User: How can a small helical binder grip a site where exposed hydrophobic side chains lie among lysines, arginines and glutamates? The target is the ribonuclease P protein component from Candidatus Amoebophilus.

Target sequence: MRHTFKAYERLKSEKLIQQLFEQGKMVRDLYPLRLIYLPCNKNIISHHQVLFSVPKKKVKHAVDRNAIKRKMREAYRLHKHLLISRPANPIYFLLAYVYVANDQTTNFEIIQKKVLKGIQQINNVLSRVHF

Starting 65-residue minibinder: MDLDFDFDEKLKKDIKKVAKESEMDDEAFKVGVKVAKSYYKRHGKEELNKFLYDLFSAVAEYFDQ

Reply: It has to cover the nonpolar surface while giving nearby charges suitable partners. Here, binder helix 3 lies against the target's strands, and helix 2 meets the target helix bearing Phe21. The structures, and every verdict on whether binding improves, weakens or holds, come from computation rather than measurement.

User: What happens with isoleucine in place of the binder's Ser57?

Reply: The calculation strongly disfavors it. Ser57, on helix 3, hydrogen-bonds to target Ser53 through both backbone and side chain and rests against target Pro55. The isoleucine design has no reliable docking arrangement, perhaps because the branched side chain is too large. The start remains the parent sequence, the one that designs are built on and compared with.

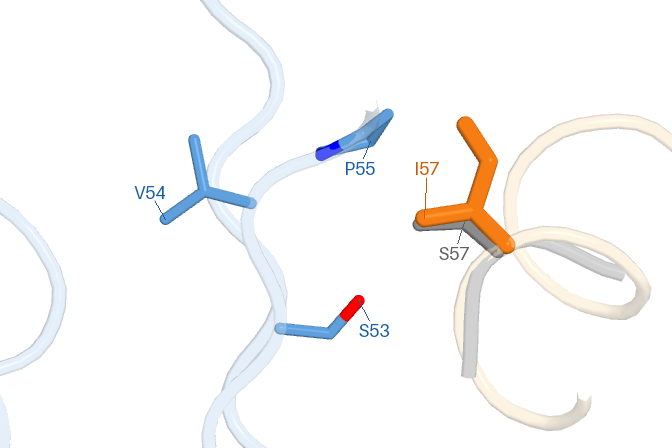
Isoleucine (orange) in place of Ser57 (gray), overlaid on the parent's pose, with target Ser53, Val54 and Pro55 (blue). Dashes in these pictures mark polar contacts in a single prediction; some don't hold up in repeat predictions, and the text doesn't count them.

User: And valine in place of Ala58, next along the helix?

Reply: This is strongly favored and becomes the parent sequence. Alanine touches target Phe21, whereas valine also reaches target Leu51, probably filling a hydrophobic gap. Binder Tyr39 gains contact with Phe21 too.

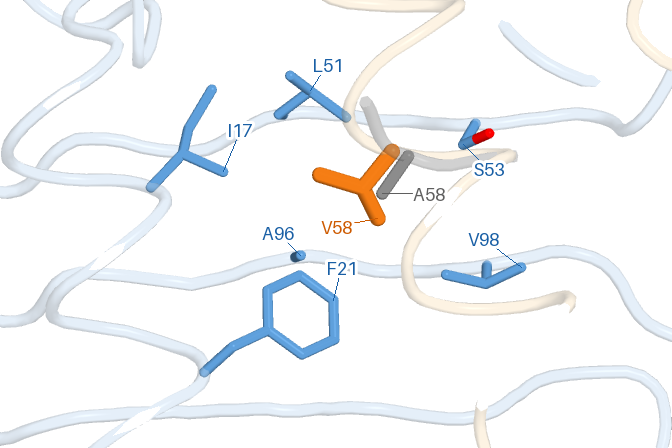
Valine in place of Ala58, with target Phe21, Leu51 and Ala96.

User: What about tyrosine in place of Val58?

Reply: It is heavily disfavored, so valine stays. The binder can no longer be placed with confidence, which suggests that the space beside target Phe21 and Leu51 cannot hold an aromatic ring.

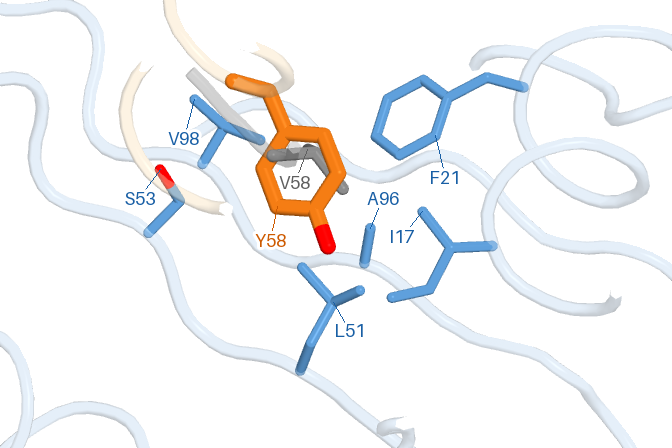
Tyrosine in place of Val58, with target Phe21, Leu51 and Val98.

User: Suppose a design has histidine in place of Glu23 and phenylalanine in place of Val58?

Reply: The pair is strongly disfavored. In the parent sequence, loop residue Glu23 forms a salt bridge with target Lys56, and Val58 sits against the hydrophobic patch. This design yields no dependable pose; lost charge, added bulk or both could be responsible.

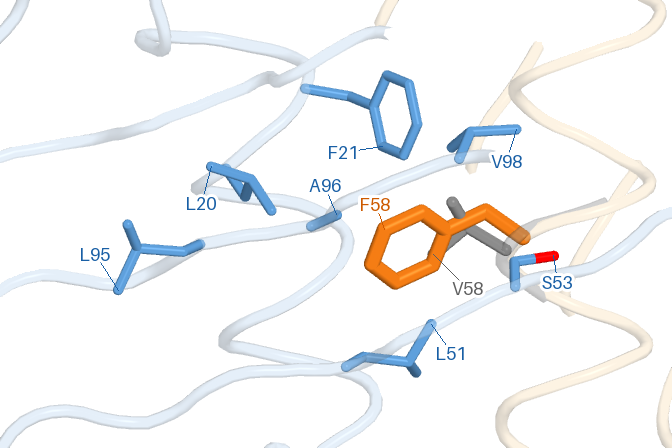
Phenylalanine in place of Val58, overlaid on the parent's pose, with target Phe21 and Leu51.

User: How about lysine in place of Val31, with serine in place of Asp54?

Reply: The calculation disfavors this by a wide margin. On helix 2, Lys31 adds a salt bridge to target Glu14, which valine merely touches. On helix 3, Ser54 meets target Val98 but gives up aspartate's bridge to target Arg34. That loss may outweigh the gain, though the effects are not separated.

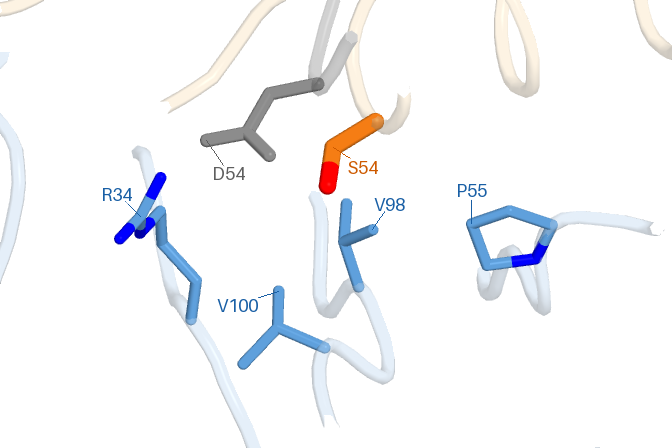
Serine in place of Asp54, with target Arg34 and Val98.

User: What does glutamate in place of Ser22 do?

Reply: It is favored and joins the parent sequence. Serine, on helix 1, only grazes target Lys56. Glutamate lies against target Pro55 and Lys56 and hydrogen-bonds to the backbone of Lys56 and Lys57, while its own backbone also bonds to Lys56. A carboxylate plausibly suits this positive loop, even though binder Tyr53 loses its hydrogen bond to Lys57.

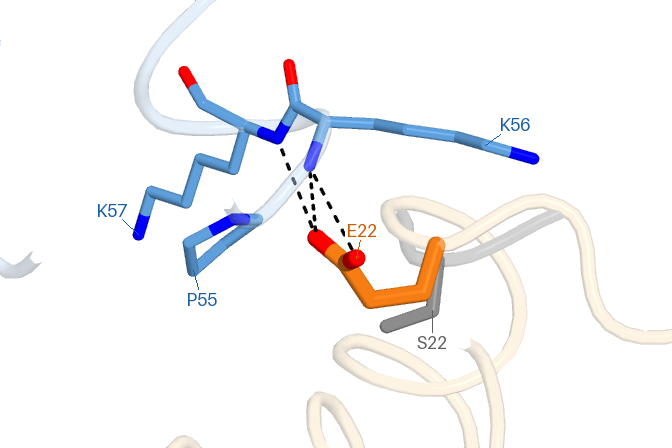
Glutamate in place of Ser22, with target Pro55, Lys56 and Lys57.

User: And arginine in place of Lys34, together with tryptophan in place of Leu55?

Reply: That design is disfavored. Arginine keeps the salt bridge to target Glu14, and tryptophan extends leucine's contact with target Phe21 to Met26 and Ile36. However, binder Val35 and Ser38 lose packing against target Gln18, as does Tyr39 against Phe21. The larger residues may displace helix 2, but neither can be singled out.

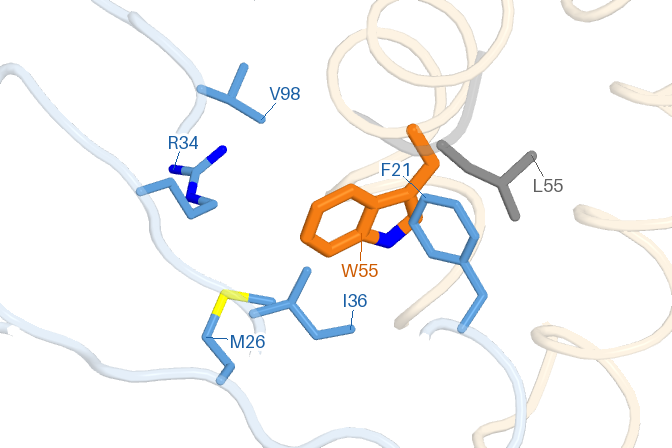
Tryptophan in place of Leu55, with target Phe21, Met26 and Ile36.

User: What of leucine in place of Tyr39 and glutamine in place of Val58?

Reply: Together they are strongly disfavored, and no trustworthy complex emerges. Both original residues touch target Phe21. Removing a ring there could be costly, as could burying a polar amide.

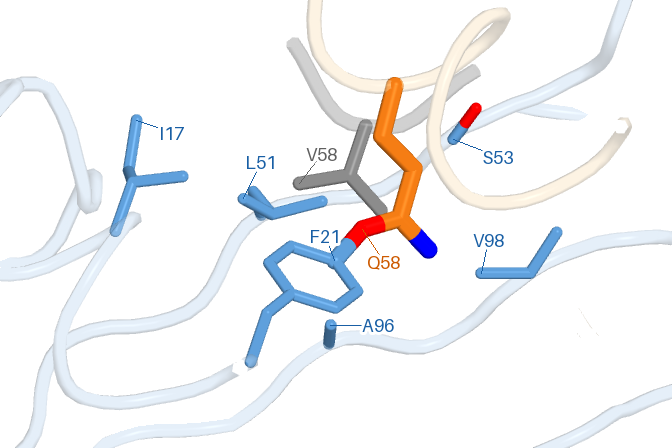
Glutamine in place of Val58, with target Phe21 and Leu51.

User: Does leucine in place of Met24 matter?

Reply: The calculation is essentially indifferent, and methionine stays. Neither residue makes lasting contact with the target from this loop position.

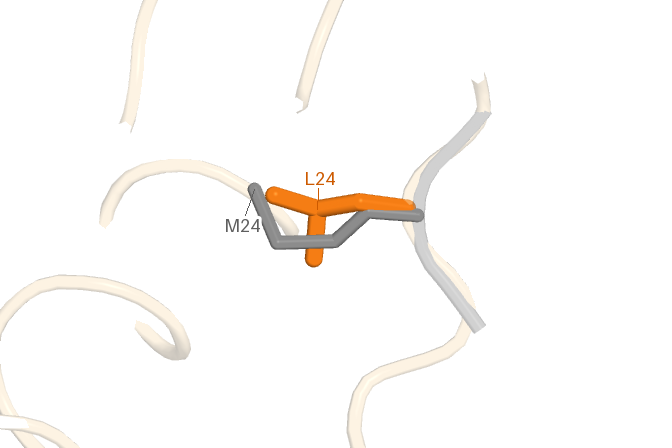
Leucine in place of Met24, with no target residue near enough to draw.

User: How does alanine in place of Ser57 fare?

Reply: It comes out about level, so serine is kept. The side-chain hydrogen bond to target Ser53 disappears, while the backbone bond and the contact with target Pro55 persist. The hydroxyl appears dispensable.

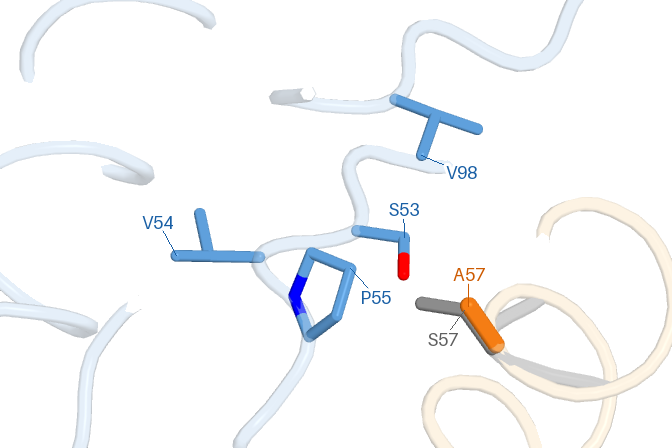
Alanine in place of Ser57, with target Ser53 and Pro55.

User: And aspartate in place of Glu23?

Reply: This substitution is roughly neutral and is not carried forward. The shorter side chain loses the salt bridge and only brushes target Lys56, suggesting that this bridge contributes little.

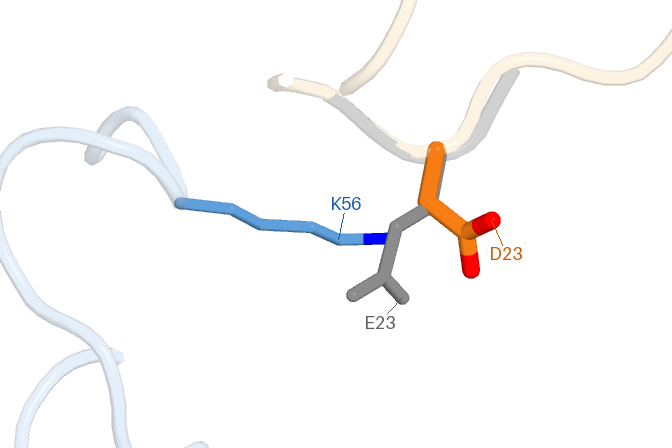
Aspartate in place of Glu23, with target Lys56.

User: What about aspartate in place of Ser57?

Reply: It is strongly disfavored. Aspartate keeps the same contacts as alanine, but binder Glu22 loses its backbone hydrogen bond to target Lys56, and Glu23 its packing there. A larger, charged group may fit poorly against the strand and disturb its neighbors.

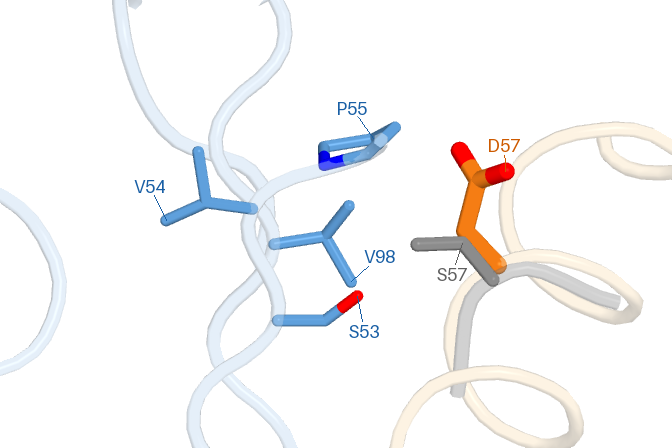
Aspartate in place of Ser57, with target Ser53, Pro55 and Val98.

User: What follows from lysine in place of the binder's Glu22?

Reply: The calculation heavily disfavors it and finds no convincing pose. Lysine's side chain cannot accept glutamate's hydrogen bonds from the target backbone, and it probably repels target Lys56 and Lys57.

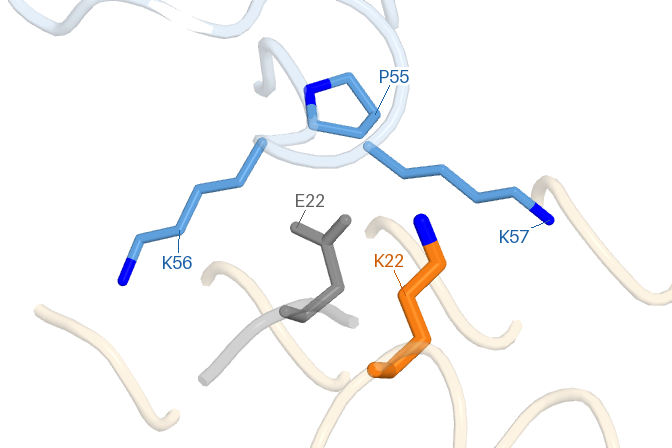
Lysine in place of Glu22, with target Pro55, Lys56 and Lys57.

User: And arginine in place of Asp54?

Reply: This design is disfavored by a large margin. Arginine still touches target Arg34, but two adjacent positive charges replace the salt bridge, and binder Phe51 loses its contact with Arg34. As with the design containing Ser54, the likely lesson is that Arg34 needs an acidic partner.

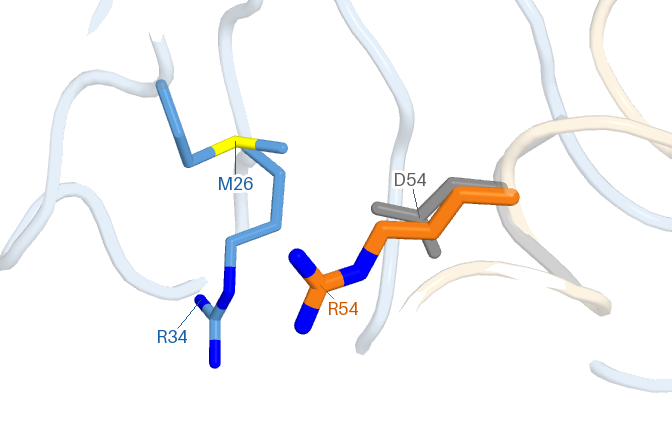
Arginine in place of Asp54, with target Met26 and Arg34.

User: How about isoleucine in place of Leu55, with serine in place of Tyr62?

Reply: The calculation favors the pair, and both enter the parent sequence. Isoleucine keeps the contact with target Phe21. Further along helix 3, tyrosine lies against target Lys12, Ser13, Glu14 and Ile17, whereas serine scarcely reaches the target. Binder Val58 gains contact with target Ala96, so the helix may settle differently, but the contacts do not clearly explain the gain, and neither substitution can be credited alone.

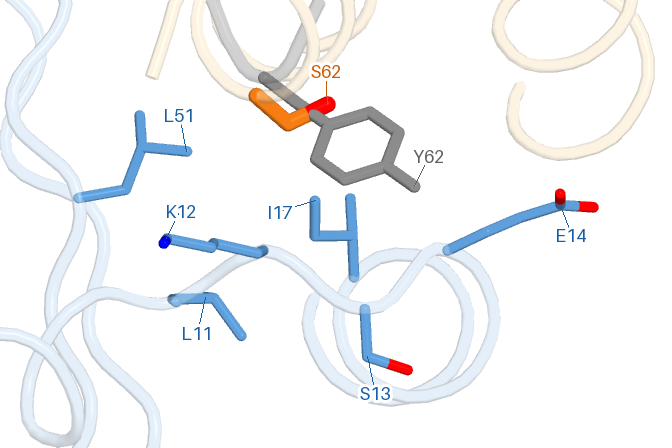
Serine in place of Tyr62, with target Lys12, Glu14, Ile17 and Leu51.

User: On this parent sequence, what does alanine in place of Ser57 do?

Reply: Predicted binding is about unchanged, and serine stays. Alanine again gives up the side-chain hydrogen bond while keeping the backbone bond to target Ser53 and the contact with Pro55.

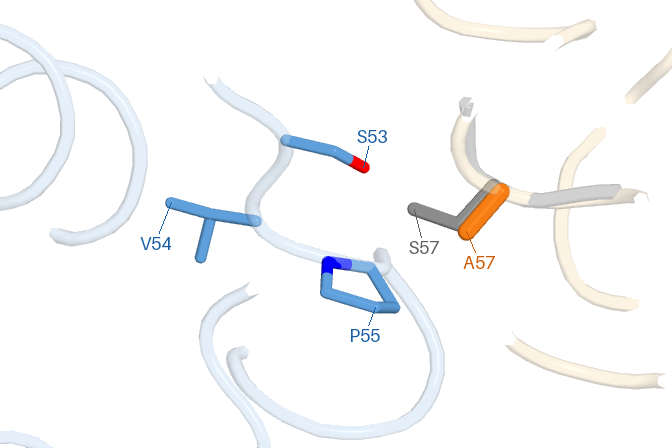
Alanine in place of Ser57, with target Ser53, Val54 and Pro55.

User: And leucine in place of Val58?

Reply: Leucine is strongly disfavored. It retains valine's contacts with target Phe21, Leu51 and Ala96 and adds Ser53 and Val98, while binder His43 loses a hydrogen bond to the Phe21 backbone. The extra contacts may reflect crowding in a space that valine already fills.

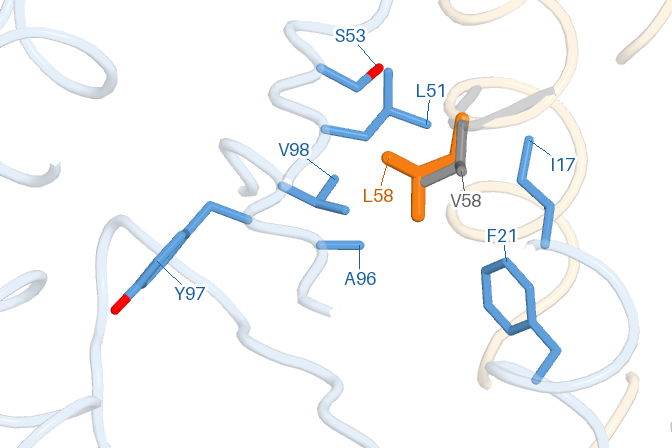
Leucine in place of Val58, with target Phe21, Leu51, Ser53, Ala96 and Val98.

User: Which design is best overall?

Reply: The one carrying Glu22, Ile55, Val58 and Ser62, which the calculation strongly favors over the start and places confidently on the target.

Its sequence: MDLDFDFDEKLKKDIKKVAKEEEMDDEAFKVGVKVAKSYYKRHGKEELNKFLYDIFSVVAESFDQ

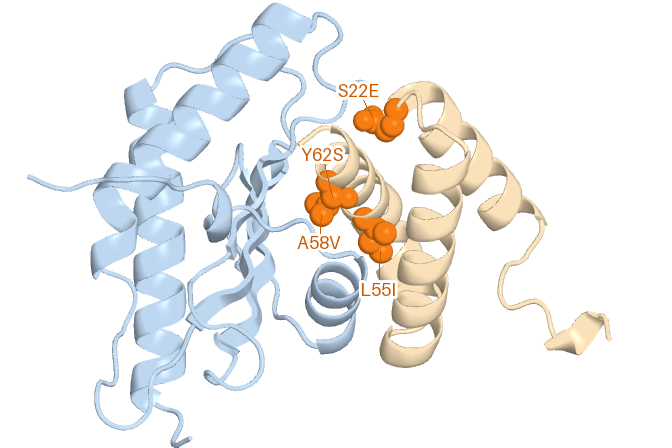
The final complex, with the target pale blue, the binder pale orange and side chains that differ from the start as orange spheres.

User: What does this target want from a binder?

Reply: The predictions favor a closely fitted hydrophobic center flanked by acidic residues. At binder position 58, valine suits the patch formed by target Phe21, Leu51 and Ala96; alanine seems too small, and leucine or tyrosine too large. Binder Val35, Tyr39 and Ile55 also cover Phe21, though their separate contributions are untested. Position 57 does best with serine or alanine, its backbone bonded to target Ser53.

On the flanks, the predictions favor glutamate at binder position 22, facing target Lys56 and Lys57, and aspartate at 54, facing target Arg34. Loop positions 23 and 24 tolerate conservative substitutions. The choices predicted to be costly are positive charge at 22 or 54, a bulky or acidic residue at 57, and side chains larger than valine at 58.